Scientist: The target is a protease inhibitor I42 family protein from Hamadaea sp.

Target sequence: MRLRQLTALPAAVLALALSGCSSTEHVGVDVGSVTLEKGQTLSIDIGAVNASIGDSWYVVESGDRAVVAEPQREYDSDCRGGEVGCGGKLSYEVKAVGVGETELVFRYCYRSGLDTCDPGPGRGPATPQTIKVTVTS

Starting binder: NRDIELVRKYLEEGKSVYLYFDASKQEGSLLPQGTHVLRLKGDKIEMYFVDDEGEEKLINVVDKEEMYEALEFFLDKGIARLEEVV

Co-folded model of the target and the binder:
């Protein structure tokens, strides 16, 4: 009796543990707002970026450290085949660390710095991209 | 201005152009800080990053005229500087 119940409970616990491993939320930079649970990671997927021709992304507002960790930039450039315009894939990873609300602001600039930002002829968004992040327990 | 003319000249002569990219000169720069190598192949420029072990890793292939426009910006702002031509 006890052995059969104990074996069933461990299997159920294992299934719940696997469910917990999928804690990353993916959004585009234009999402507007997102709600996270404390401990979740937000991946803000910018997508294809060609830094060699002057694409640049800036973190204008990195958020309240009591609510989110410092955004970590991930840029993956893989030109193994010598493909034209292979560039890279850009995302920002943001960990929800405390209950609250904050804003993240990202800015695309083409062949320009943030202070003289020129978004160029449509390679990226023309205006700053604001994400309201709400973290719950 | 003069640096872009030199870089263009050497690339068109079939030489390898070594540029140092200084990430501190552009907050939000996505190009890794350090030495990059440019080589003109037909109408394309190959851009390599040289890692700490001296190994070249291809990071992009771009139309040469588009690259020349970008290089003018990088050189003018001091984001890149000419190191060597081989």
């Amino acid at each position: 009796m006890r052995l059969r119940q104990l074996t069933a409970l461990p299997a159920a616990v294992l299934a719940l543990a696997l469910s917990g491993c999928s804690s990353t939320e993916h959004v585009g930079v234009d999402v507007g707002s997102v709600t996270l649970e404390k401990g979740q990671t937000l991946s803000i997927d910018i997508g294809a970026v060609n830094a060699s021709i002057g694409d640049s992304w800036y973190v204008v507002e990195s958020g309240d450290r009591a609510v989110v960790a410092e955004p970590q930039r991930e840029y993956d450039s893989d030109c193994r085949g010598g493909e034209v315009g292979c560039g890279g894939k850009l995302s920002y990873e943001v960990k929800a660390v405390g209950v609250g609300e904050t804003e993240l602001v990202f800015r695309y600039c083409y062949r320009s710095g943030l202070d003289t930002c020129d978004p160029g002829p449509g390679r990226g968004p023309a205006t700053p991209q604001t994400i309201k992040v709400t973290v719950t327990s | 201005n003069r640096d872009i003319e030199l870089v263009r000249k050497y690339l068109e002569e079939g030489k390898s152009v070594y540029l140092y990219f200084d990430a501190s000169k552009q907050e939000g720069s996505l190009l890794p800080q350090g030495t990059h190598v440019l080589r003109l192949k037909g109408d394309k420029i190959e851009m390599y990053f040289v890692d700490d072990e001296g190994e070249e890793k291809l990071i992009n292939v771009v139309d040469k005229e588009e690259m020349y426009e970008a290089l003018e910006f990088f050189l003018d702002k001091g984001i890149a500087r000419l190191e060597e031509v081989v």

Colleague: All structures and binding effects here come from computation, not measurement.

Scientist: Would you expect the binder mutations S29->E and N60->Y to destabilise the complex?

Colleague: Yes, it is likely much destabilised, with no reliable binding arrangement. In the starting design, which remains the baseline, loop residue S29 hydrogen-bonds through its backbone to target R73, and strand residue N60 bonds to target N50, S52 and G87. Tyrosine may overfill that polar site, though either mutation could be responsible.

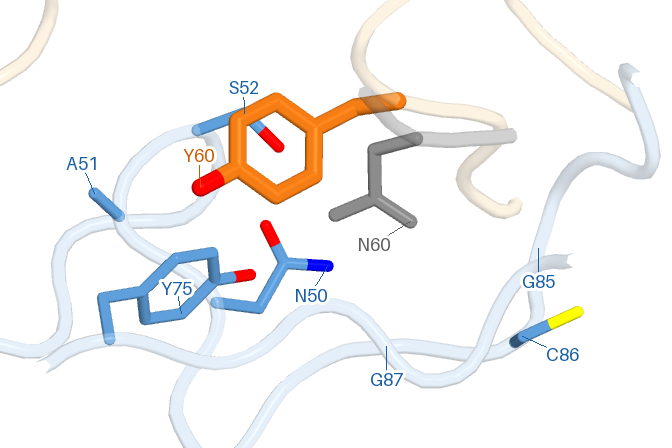
N60->Y near target N50, S52 and G87, with the old side chain gray, the new one orange and target residues blue. Throughout, dashed lines are the polar contacts of just the one model drawn; the discussion ignores those that don't recur across predictions.

Scientist: With N60->D alone, does the binder hold on differently?

Colleague: Yes, it is predicted to hold better. Aspartate keeps asparagine's bonds and adds one to the backbone of target C86, although binder Q26 loses its bond to target S56. A compact hydrogen-bond acceptor seems to suit this site. D60 joins the baseline.

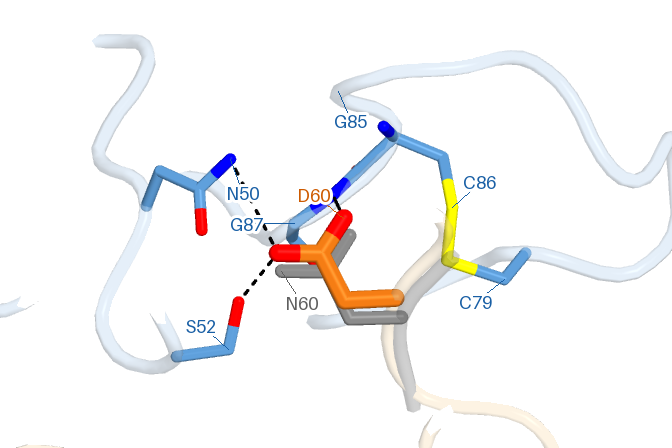
N60->D among target N50, S52, C86 and G87.

Scientist: Are V61->Q and E66->R expected to enhance or reduce affinity?

Colleague: They are expected to reduce it sharply. Glutamine keeps the strand's backbone bond to target G85 but loses contact with target G82. On the binder's second helix, arginine sits near target R123, where like charges may repel.

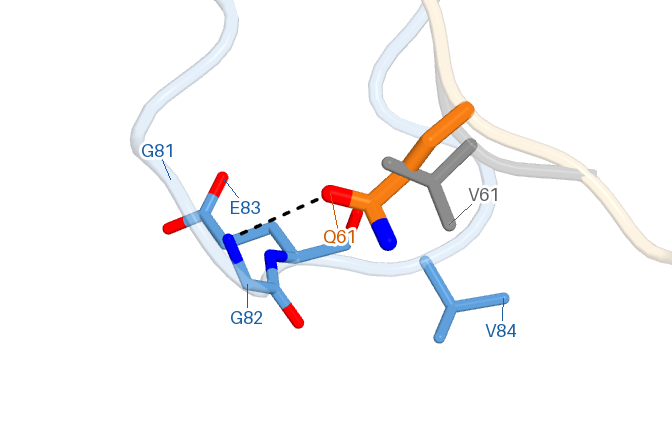
V61->Q beside target G82 and V84.

Scientist: Would Q26->N, K44->L and A70->M destabilise the complex?

Colleague: Yes, probably severely. Binder residue 26 trades a bond to the backbone of target S112 for one to target Y58, and leucine meets target V84 as lysine did. Methionine reaches beyond target I53 to S52, while binder D60 loses its bond to target G87. The extra bulk may disturb that neighbourhood.

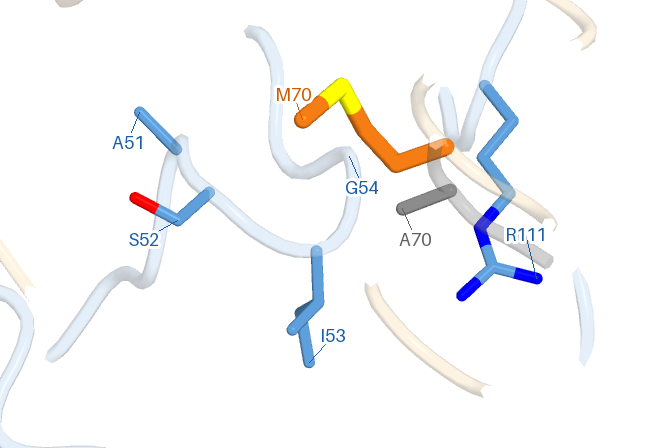
A70->M beside target S52 and I53.

Scientist: Do D60->Y and F74->K change the binder's hold?

Colleague: Yes, it is predicted to lose hold badly, leaving no dependable pose. Tyrosine replaces the aspartate anchoring the polar network, and lysine puts a charge where the helix's F74 ring lay against target S52. Either could be costly.

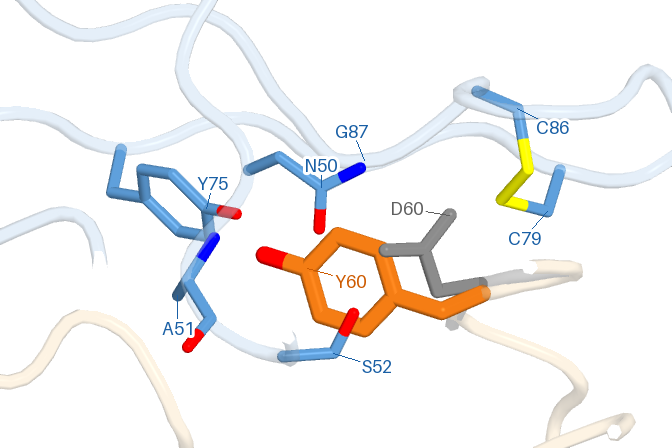
D60->Y, laid onto the earlier design's pose, near target N50, S52 and C86.

Scientist: Is E69->M affinity-enhancing or affinity-reducing?

Colleague: It is expected to be reducing. Methionine still touches target R111 but cannot replace glutamate's salt bridge. Binder E66 picks up a bridge to that arginine, apparently without compensating, and binder K44, M47 and L58 lose contacts.

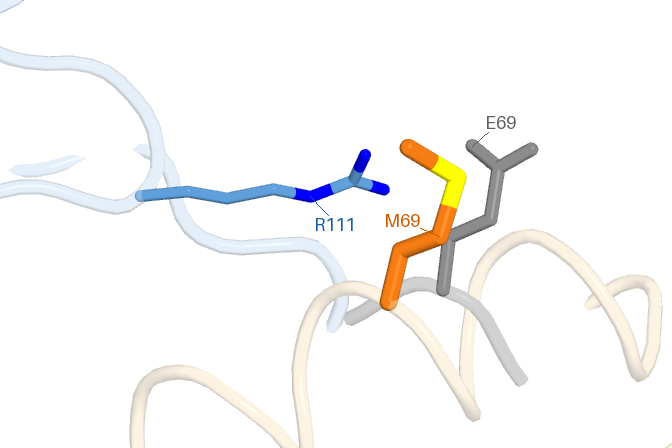
E69->M beside target R111.

Scientist: Would you expect I59->W, A70->W and F73->S to destabilise the complex?

Colleague: Yes, greatly, and the modelled placement becomes uncertain. Binder I59 only grazed the target's loop around C79, A70 sat against target I53, and F73 covered target R111 and S112. Tryptophan may crowd position 70 while serine strips away a broad contact, but these effects cannot be separated.

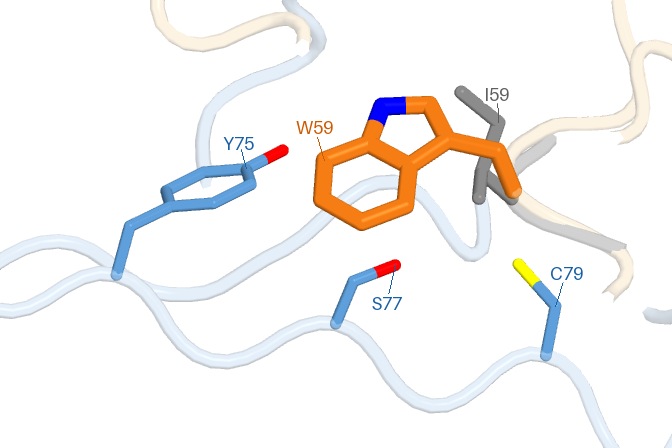
I59->W, laid onto the earlier design's pose, near target Y75, S77 and C79.

Scientist: If we swap in S29->P, L30->Y and V61->E, does the hold change?

Colleague: Yes, it is predicted to weaken drastically, with no convincing pose. Proline restricts a backbone that bonded to target R73. Tyrosine enlarges a leucine nestled among target V49, A51, R73, Y75 and L90, and glutamate brings charge beside the nonpolar target V84. Any of these could hurt.

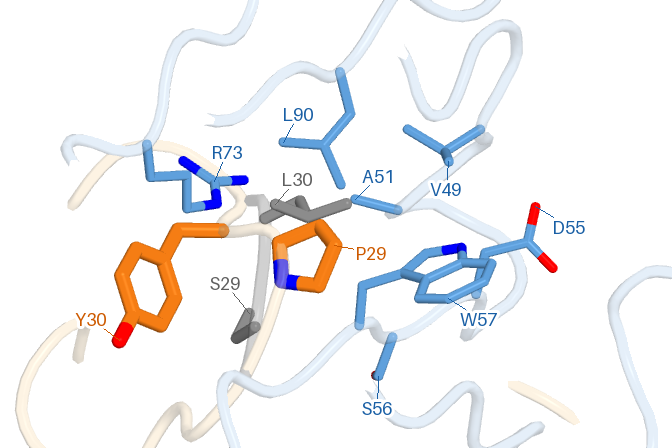
L30->Y and S29->P near target V49, A51, R73 and L90.

Scientist: Should F73->L raise or lower affinity?

Colleague: It is expected to lower it steeply, and no trustworthy arrangement emerges. Leucine is still hydrophobic, so the ring's size or flat face probably matters against target R111 and S112. Aromatic rings can stack favorably with arginine.

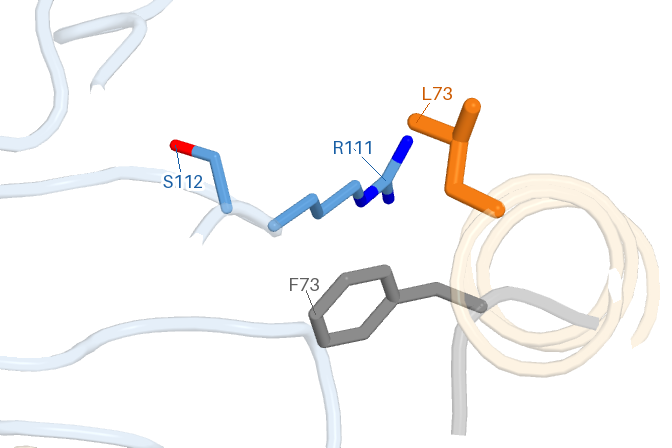
F73->L beside target R111 and S112.

Scientist: Would Q26->F and M67->Q destabilise the complex?

Colleague: No, it is likely stabilised. Phenylalanine gives up the bond to target S112 and rests against target S56. On the helix, glutamine bonds to the backbone of target S52, which methionine only brushed. Binder F74 also reaches target G54, although binder S29, L30 and F73 lose contacts. Both mutations enter the baseline.

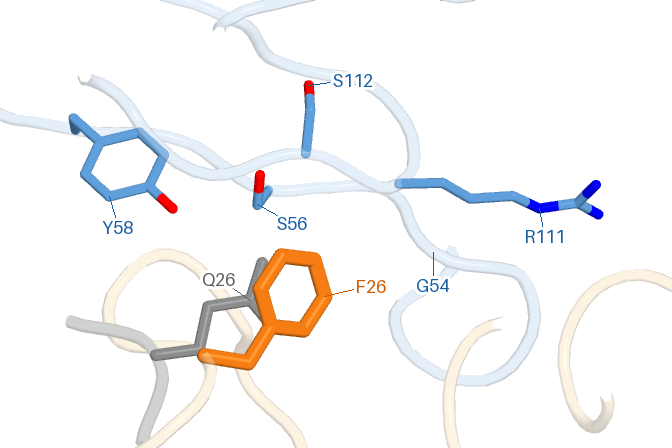
Q26->F near target G54, S56 and S112.

Scientist: Does the binder hold differently with the reversions F26->Q and D60->N?

Colleague: Yes, its predicted hold weakens. Glutamine hydrogen-bonds to target S56 in place of the ring contact, while asparagine keeps its bond to target N50 but loses those to S52 and G87. That fits the earlier preference for aspartate, without isolating the value of F26.

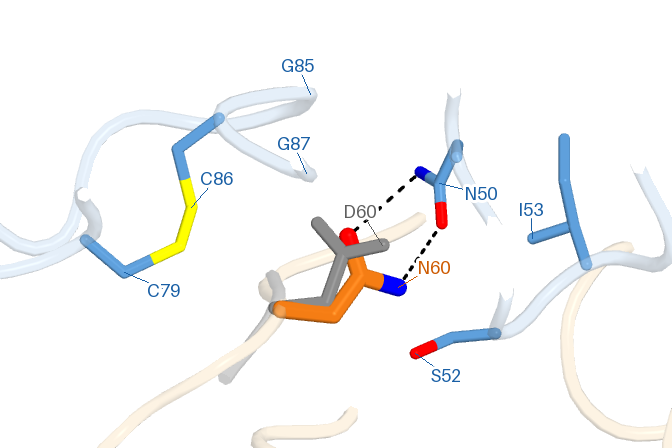
D60->N among target N50, S52 and G87.

Scientist: Are E27->Q and E66->A expected to enhance or reduce affinity?

Colleague: They are expected to reduce it. Binder residue 27 only skims target Y58 and R73 either way, but alanine loses glutamate's contact with target I53. Removing negative charge near the target's arginines may also matter.

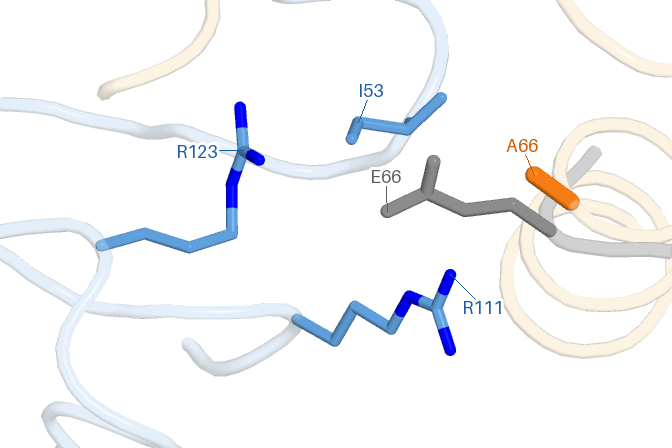
E66->A near target I53, R111 and R123.

Scientist: Would you expect G28->Y and A70->V to destabilise the complex?

Colleague: Yes, probably heavily, leaving the binder's position unresolved. The backbone of binder G28 bonded to target W57 and Y58, a close approach that may leave no room for a ring. Valine also adds branching against target I53.

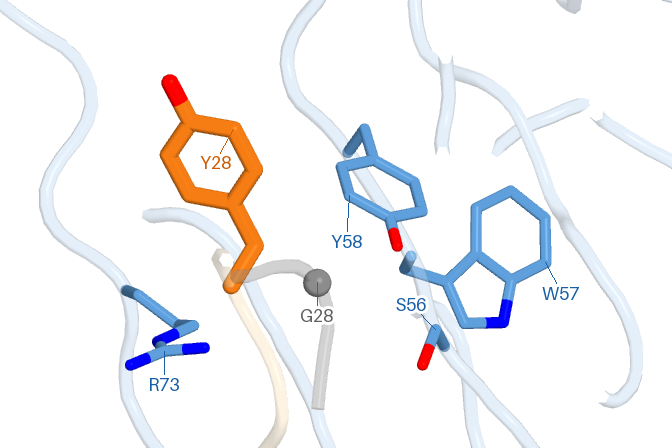
G28->Y near target W57, Y58 and R73.

Scientist: With K44->Y and I59->L, does the hold change?

Colleague: Yes, it is predicted to improve. Tyrosine keeps the strand's contact with target V84, perhaps offering a broader nonpolar face, while leucine remains peripheral near target C79. Binder S29 regains its bond to target R73, and D60 its bond to target C86. The direct contacts explain little, but both mutations carry forward.

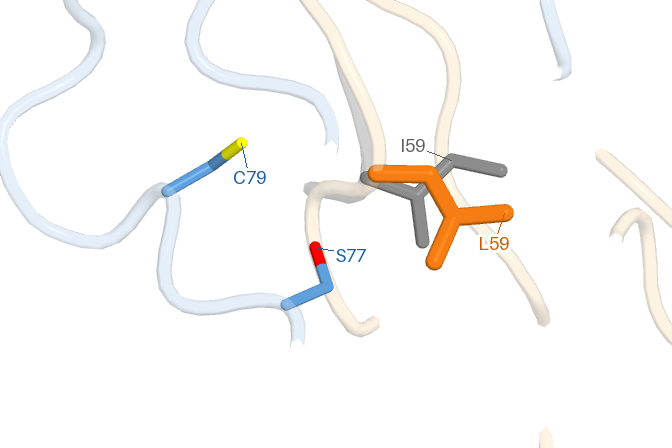
I59->L beside target S77 and C79.

Scientist: Are L31->F and V61->T affinity-enhancing or affinity-reducing?

Colleague: They are expected to be strongly reducing. Phenylalanine extends the loop's contact from target A51 to S52, yet threonine loses target G82, as glutamine did. A polar group may suit that spot poorly, though the larger ring could share the blame.

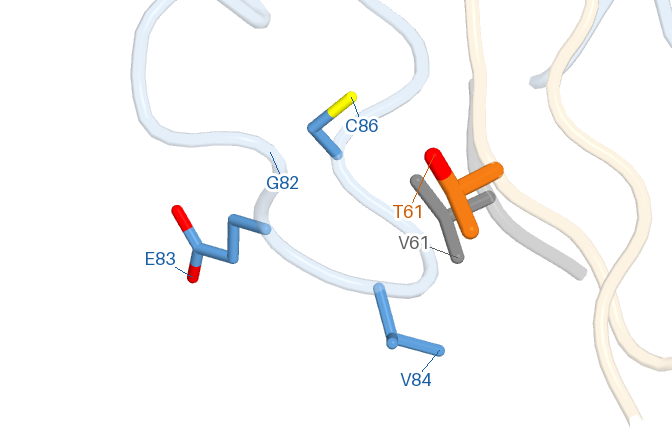
V61->T beside target G82 and V84.

Scientist: Would E27->P, S29->N and V61->I destabilise the complex?

Colleague: No, it is likely stabilised, and all three are kept. The backbone bond to target R73 now comes from binder P27, while N29 bonds to the backbones of target A51 and D55. Isoleucine preserves valine's contacts with target G82, V84 and G85, and binder F26 gains target G54 and R111. Proline may steady the loop, but no mutation earns sole credit.

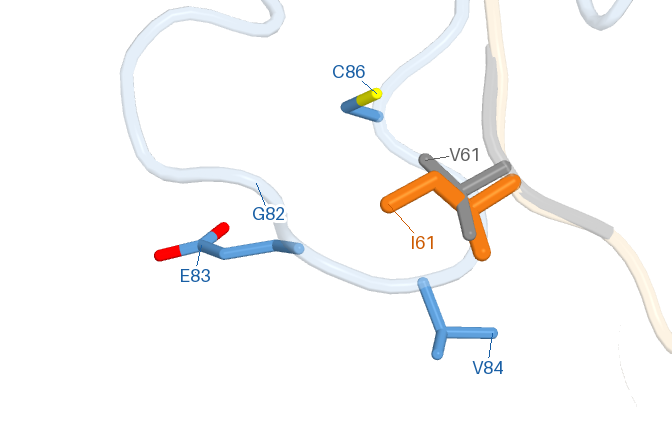
V61->I beside target G82 and V84.

Scientist: Which design comes out best overall?

Colleague: That last mutant, which is predicted to bind far better than the start, with a confidently modelled interface.

Final binder: NRDIELVRKYLEEGKSVYLYFDASKFPGNLLPQGTHVLRLKGDYIEMYFVDDEGEEKLLDIVDKEEQYEALEFFLDKGIARLEEVV

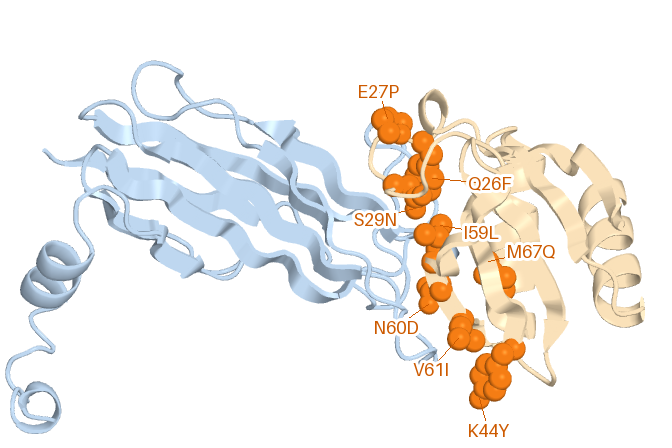
The whole final complex, with the target pale blue, the binder pale orange and side chains that differ from the start as orange spheres.

Scientist: So what does this target want from a binder?

Colleague: The clearest preferences come from single mutations. The predictions favor aspartate at binder position 60, bonding to target N50, S52, C86 and G87, along with F73 and E69 as aromatic and acidic partners for target R111.

The combined mutants offer more tentative guidance. On the binder's strands, they favor a branched nonpolar residue at 61 and tyrosine at 44, both against target V84. In the loop, they favor F26, P27, a tiny G28, a hydrogen-bonding N29 and leucines at 30 and 31. On the helix, they favor E66 and a small A70 against target I53, with Q67 and F74 beside target S52.

The predictions argue against bulk at binder positions 28, 60 and 70, polar side chains at 61, positive charge at 66, and losing the ring at 73 or the charge at 69.